Redesigning a minibinder for a bacterial anti-sigma factor antagonist

The target is a bacterial anti-sigma factor antagonist: MALKMTNREVDGVSVVALDGRIVLGEESNALREKVKGLISAGKKKIVLNMDNVTFIDSAGLGTLVAAHHSAKSQGAGLRLCHLGSKFQEVLQITKLMTVFDVYNTEAEAVASFSK

The starting minibinder, our first baseline, is: MSEKEKEKIRLLYEVIIRIIKELYLEAIEDGDEEGLEKAKEFKDELFDIFFDFVKEVLEKEKKKKLKQ

Modelled complex:
Amino acid sequence: MALKMTNREVDGVSVVALDGRIVLGEESNALREKVKGLISAGKKKIVLNMDNVTFIDSAGLGTLVAAHHSAKSQGAGLRLCHLGSKFQEVLQITKLMTVFDVYNTEAEAVASFSK
Amino acid sequence: MSEKEKEKIRLLYEVIIRIIKELYLEAIEDGDEEGLEKAKEFKDELFDIFFDFVKEVLEKEKKKKLKQ
């Protein structure tokens, strides 16, 4: 599997560092199950740190949107941070940026859960 | 419409279909009737996004022709 995920807690927020490729197959499935597992464990504040994500295909992008929507429908929040400029551009051009909560840094994403 | 714009439209449509499929399958597997209804509402929102994007592309192409 070309995706490594490491989980840590920052100020009551579950931060998942993603390293590698978010693509069709076991990578997208593992990401879906990671988010589902955190929510099932009662984690309501989740950040995906994408600083080391090297590639996302249409399945990976779809999984991210579905995970965000599913989290929101269950009373949880899902934030993305450190999206590369190419990925941010694709989201803006396709209007999918409005579906996500995207931040430049992990600190900003974590702080977004504090009013 | 340029081939680059056509590719963006295809990408958005493909992503939307994958989102809907994942949300529907998740709700069905979990027996979550409320989640399925929410997924149907989100599908409508996603297609609103899609059609707005297509409209913007067509308007952009119209403006290019007027400047020529």
């Amino acid at each position: 599997m070309a995706l490594k995920m490491t989980n840590r807690e920052v100020d009551g927020v579950s931060v998942v560092a993603l390293d590698g490729r978010i693509v069709l197959g076991e990578e997208s499935n593992a990401l879906r199950e990671k988010v589902k597992g955190l929510i099932s464990a009662g984690k309501k504040k989740i950040v995906l740190n994408m600083d080391n994500v090297t590639f996302i295909d249409s399945a990976g992008l779809g999984t991210l949107v579905a995970a965000h929507h599913s989290a929101k429908s269950q009373g949880a929040g899902l934030r993305l941070c450190h999206l590369g400029s190419k990925f941010q551009e694709v989201l803006q051009i396709t209007k999918l940026m409005t579906v996500f909560d995207v931040y430049n840094t992990e600190a900003e994403a974590v702080a977004s859960f504090s009013k | 419409m340029s081939e680059k714009e056509k590719e963006k439209i295809r990408l958005l449509y493909e992503v939307i279909i994958r989102i809907i499929k994942e949300l529907y399958l998740e709700a069905i597997e979990d027996g979550d009737e409320e989640g399925l209804e929410k997924a149907k509402e989100f599908k409508d929102e996603l297609f609103d996004i899609f059609f707005d994007f297509v409209k913007e592309v067509l308007e952009k192409e119209k403006k290019k022709k007027l400047k020529q």

All structures and binding outcomes described here are predicted by computation, and none is measured.

What happens when V15Y and R18T in the binder's first helix are combined with E56Q in its second? The calculation disfavors the combination. In the baseline, binder Val15 rests against target Ser58 and Leu61, binder Arg18 hydrogen-bonds to that same serine, and binder Glu56 forms a salt bridge with target Lys95. The variant cannot be placed reliably on the target, so added bulk and lost charges are only possible explanations.

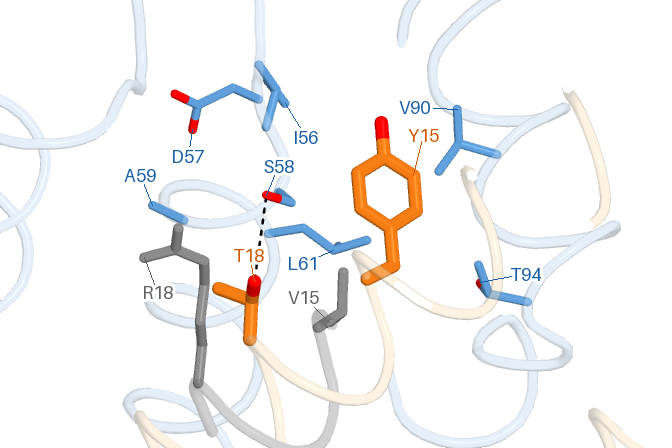
V15Y and R18T near target Ser58, Ala59 and Leu61, with old side chains gray, new ones orange and target residues blue. Each close-up shows one of several predicted models, with close polar atoms joined by dashes; the text counts only contacts that most of the models share.

How does the binder fare with I19L, E22N and K38H? It scores below the baseline. Binder Ile19 lies against target Gly62, Val65 and Ala66, binder Glu22 hydrogen-bonds to target Thr63, and binder Lys38 only grazes the target. Leucine branches differently from isoleucine, and asparagine has less reach than glutamate, but no dependable bound structure emerges to show whether either matters.

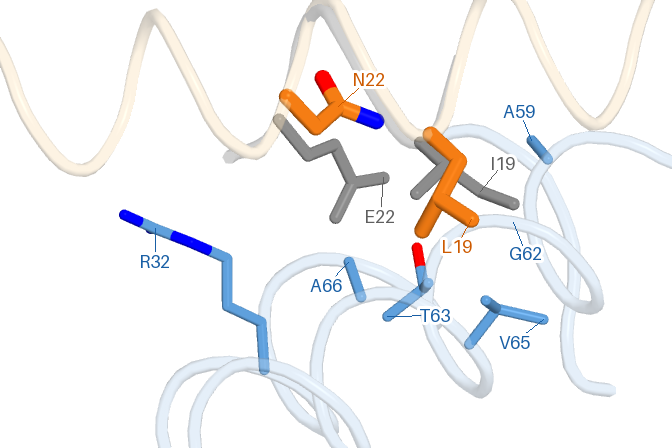
I19L and E22N, overlaid on the baseline pose, beside target Gly62, Thr63, Val65 and Ala66.

What of two charge reversals, K8E and E56R, together with I49W? This round is disfavored. Binder Lys8 originally leans on target Ile93, while binder Ile49 and Glu56 both meet target Lys95. Arginine at position 56 might repel that lysine and tryptophan might crowd it, though the variant's placement is too uncertain to tell.

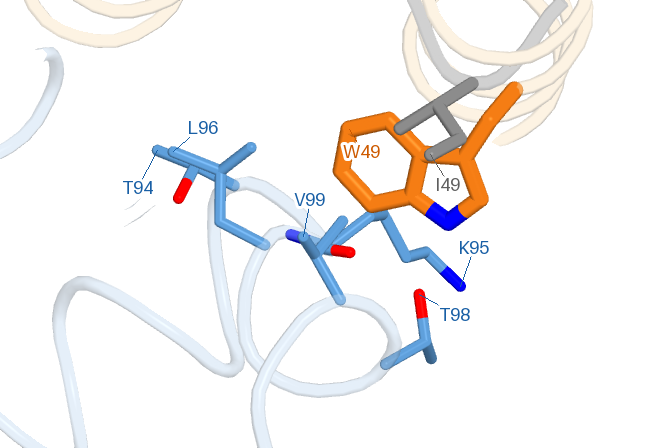
I49W, overlaid on the baseline pose, near target Thr94, Lys95, Thr98 and Val99.

How do the acidic changes D30E, F42D and I49E compare? The modelled interface deteriorates. Binder Asp30 starts out just brushing target Lys36, whereas binder Phe42 covers target Val65 and His69. Burying a carboxylate where that ring sat would plausibly be costly, but the new contacts are unresolved and the blame cannot be divided among the changes.

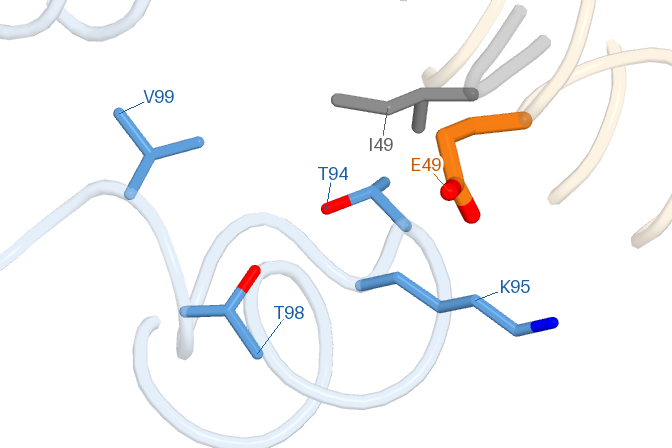
I49E beside target Thr94, Lys95, Thr98 and Val99.

Does R18K alone make a difference? The result is about level with the baseline, which stays in place. Binder Lys18 keeps the arginine's packing against target Ala59 but gives up its hydrogen bond to target Ser58. That bond therefore seems to add little to predicted binding.

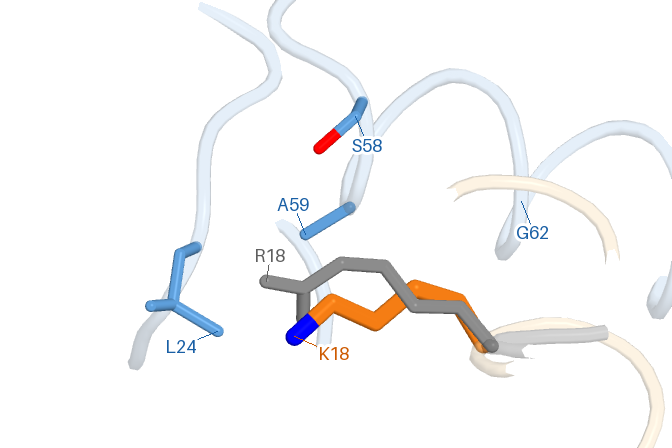
R18K with target Leu24, Ser58, Ala59 and Gly62.

What does reversing a charge in the second helix, K38E, do? The calculation has no clear preference, and the change is not kept. Where binder Lys38 skims target His69 and Ser73, the glutamate hydrogen-bonds to the serine. A bond at the edge of an interface competes with bonds to water, which may explain the lack of gain.

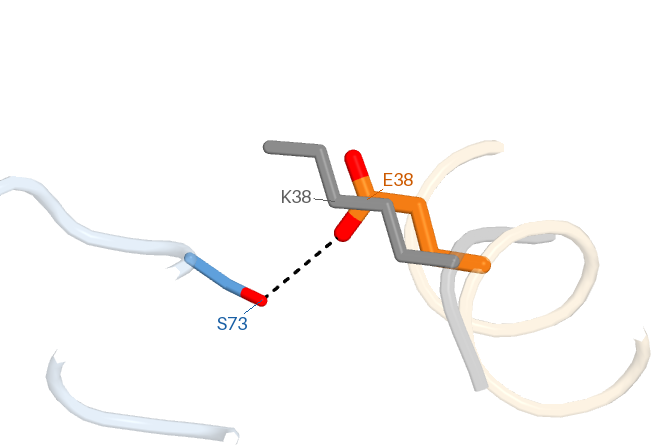
K38E next to target Ser73.

What if the second helix takes K38Y, F42W and I49A? The design scores below the baseline. Tryptophan enlarges the ring that faced target Val65 and His69, tyrosine adds another ring nearby, and alanine removes most of the side chain that met target Lys95. A poorer fit is plausible, but the model settles on no convincing arrangement.

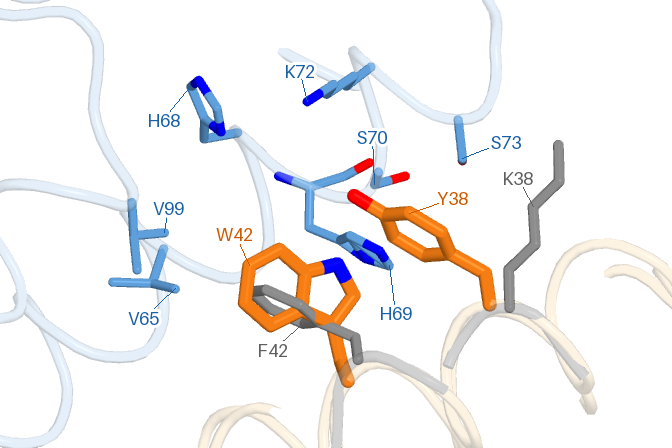
F42W and K38Y, overlaid on the baseline pose, near target Val65, His69, Ser73 and Val99.

How do K38H, F42H and E56D work together? They are disfavored by the calculation. Histidine offers target Val65 a more polar ring than binder Phe42 does, and aspartate shortens the acid that reached target Lys95. Either could matter, but without a trustworthy model of the complex the cause stays open.

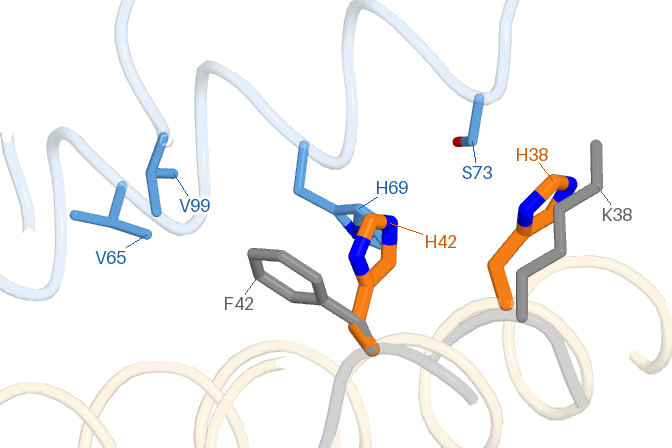
F42H and K38H, overlaid on the baseline pose, with target Val65, His69, Ser73 and Val99.

What follows from exchanging one hydrophobic side chain for another with L23F? The modelled interface deteriorates. Binder Leu23, in the first helix, nestles against target Ala66 and His69, and with phenylalanine there the binder no longer has a well-defined position. Here a single change is responsible, suggesting that this spot accommodates leucine's shape better than a broad, rigid ring.

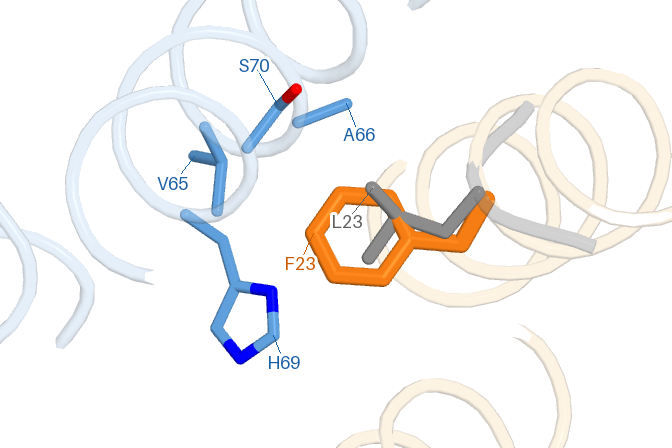
L23F among target Val65, Ala66, His69 and Ser70.

What comes of placing rings along the first helix with L12H, R18Y and I19H? The variant scores below the baseline. Binder Leu12 normally sits against target Thr94 and Leu96, while binder positions 18 and 19 face the small target residues Ala59 and Gly62. Rings might hold the helices apart there, although the prediction is too unsure to supply new contacts.

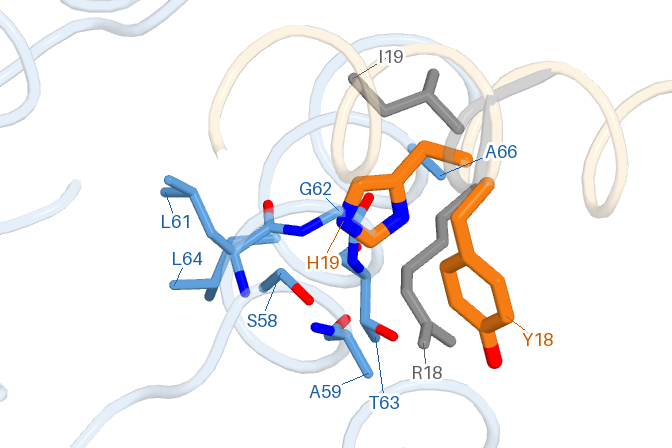
I19H and R18Y, overlaid on the baseline pose, near target Ser58, Ala59, Gly62 and Ala66.

What does I19T do on its own? It is strongly favored, and this design becomes the baseline. Binder Thr19 preserves the isoleucine's packing against target Val65 and Ala66 and adds a hydrogen bond to the backbone of target Gly62. Glycine has no side chain, so its backbone is unusually accessible. Threonine is branched like isoleucine but smaller, and it probably succeeds by offering a hydroxyl to that backbone while retaining a methyl group for packing.

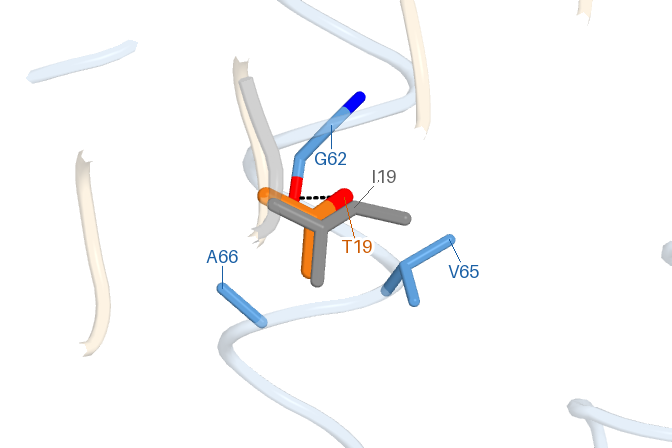
I19T against target Gly62, Val65 and Ala66.

How does this baseline respond to L12Y? The variant scores far below it. Binder Tyr12 touches target Thr94 and Leu96 just as the leucine does, so the contacts do not explain the drop. The larger ring or its hydroxyl may be hard to accommodate.

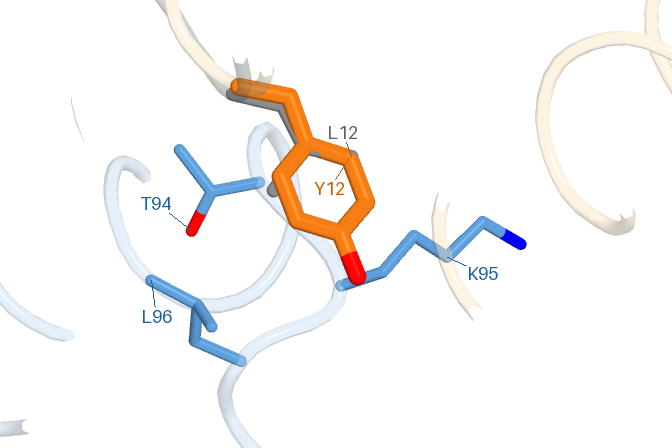
L12Y beside target Thr94, Lys95 and Leu96.

What is the effect of E22Q, E29R and I49Y? The calculation disfavors them. Binder Gln22 keeps the hydrogen bond to target Thr63, and binder Tyr49 bonds to the backbone of target Thr94 and Lys95. Binder Arg29 pairs with target Glu33 but also approaches the positive target Lys36. Similarly, binder Glu26 gains a salt bridge to target Arg32 while nearing the negative target Glu33. Binder Leu11 and Arg18 stop packing against target Ser58. Repulsion and lost packing may together outweigh the new bonds.

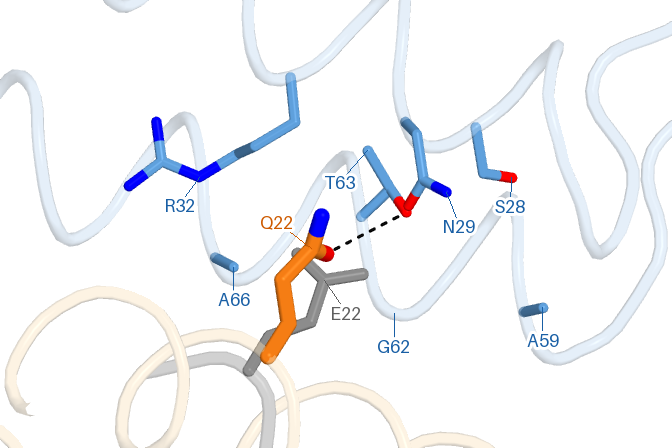
E22Q near target Arg32, Thr63 and Ala66.

What happens when V15A trims a side chain in the first helix? The outcome is essentially unchanged, and valine stays. Binder Val15 reaches target Ser58, Leu61 and Leu96, of which alanine retains only Leu61. Binder Arg18 also lets go of target Ser58, and binder Asp30 loses a salt bridge to target Lys36. These contacts appear dispensable in this setting.

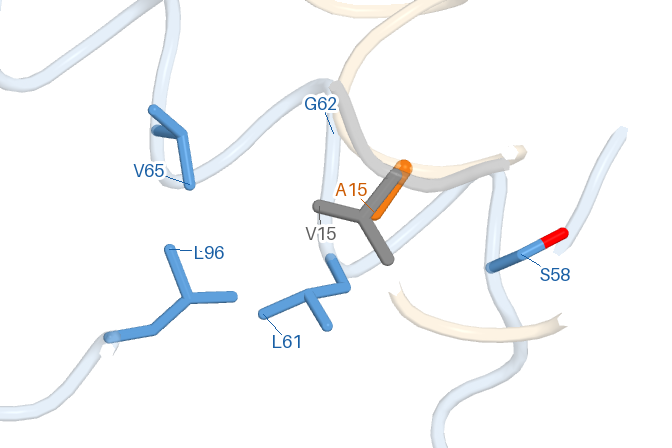
V15A with target Ser58, Leu61 and Leu96.

And what of L11F, one helical turn away? The modelled interface improves, and the change joins I19T in the baseline. Binder Leu11 meets only target Ser58, whereas phenylalanine spreads across target Asp57, Ser58, Leu61 and Val90. The ring probably covers nonpolar surface that leucine leaves open. Meanwhile binder Arg18 trades its contacts with target Ser58 for packing against target Gly62. The same exchange is disfavored at binder position 23, so its value depends on the surroundings.

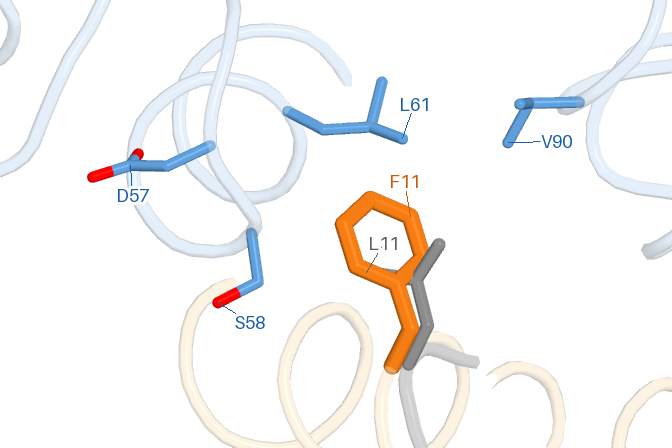
L11F with target Asp57, Ser58, Leu61 and Val90.

Where do F11M, E26V and A39L take the design? It scores far below the baseline. Of the ring's partners, binder Met11 holds only target Val90. Binder Val26 cannot make the glutamate's hydrogen bond to target Ser70, and binder Leu39 finds no lasting partner. Binder Arg18 and Asp30 also lose their hold on target Gly62 and Lys36, respectively. Losses along the first helix likely add up, but no one change can be singled out.

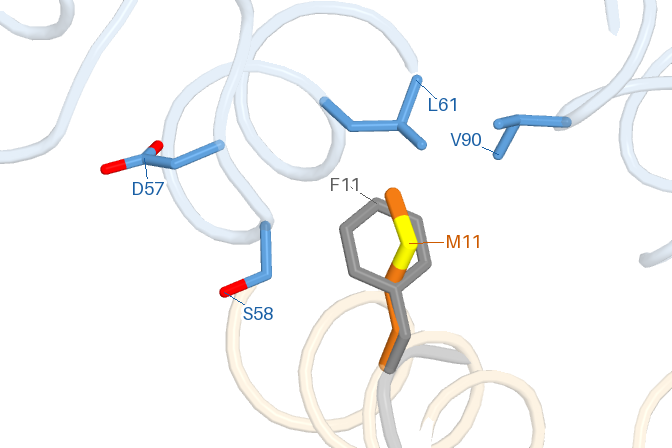
F11M with target Asp57, Ser58, Leu61 and Val90.

How does the calculation treat K4R, K8L and D52S? It favors them, and all three are carried forward. Binder Arg4 forms a salt bridge with target Glu89, where the lysine had no stable contact. Binder Leu8 rests on target Thr94, whereas its predecessor met target Ile93, and binder Ser52 comes against target Lys95, which the aspartate did not steadily touch. A salt bridge between binder Glu22 and target Arg32 is lost. The new charge pair and packing may both help, but the credit belongs to the set.

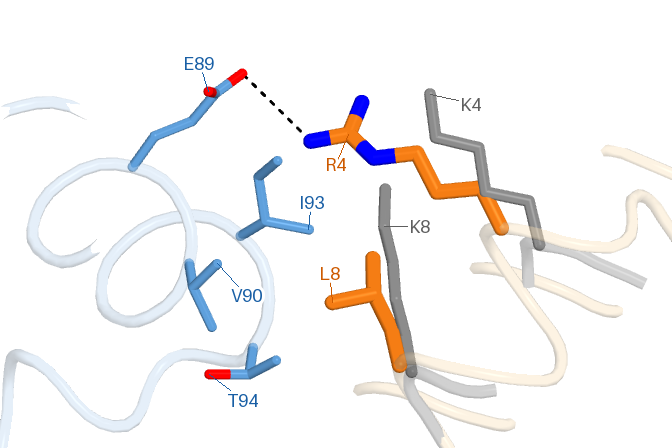
K8L and K4R near target Glu89, Val90, Ile93 and Thr94.

The best design overall carries K4R, K8L, L11F, I19T and D52S, scores far above the start, and has a confidently predicted interface: MSEREKELIRFLYEVIIRTIKELYLEAIEDGDEEGLEKAKEFKDELFDIFFSFVKEVLEKEKKKKLKQ

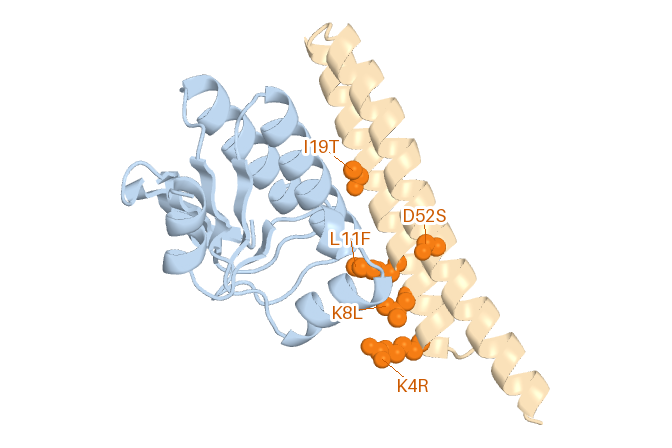
The whole final complex, with the target pale blue, the binder pale orange and side chains that differ from the start as orange spheres.

What, then, does this target want from a binder? The predictions favor a first helix fitted closely along the target stretch from Ser58 to Ser70. The clearest preferences are threonine at binder position 19, bonding to the backbone of target Gly62, and phenylalanine at binder position 11, reaching target Leu61 and Val90. Leucine is preferred over the rings tried at binder positions 12 and 23. Binder position 15 accepts valine or alanine, and position 18 arginine or lysine.

Around this core, the favored design has binder Glu14, Glu22 and Glu26 hydrogen-bonding to target Ser58, Thr63 and Ser70, respectively, and binder Arg4, Asp30 and Glu56 pairing with target Glu89, Lys36 and Lys95. Binder Leu8, Phe42, Ile49 and Phe53 add nonpolar packing, although none of these supporting positions is tested alone. The predictions argue against aromatic bulk at binder positions 12 and 23 and, more tentatively, against polar replacements for binder Phe42 or new charges that land beside like charges on the target.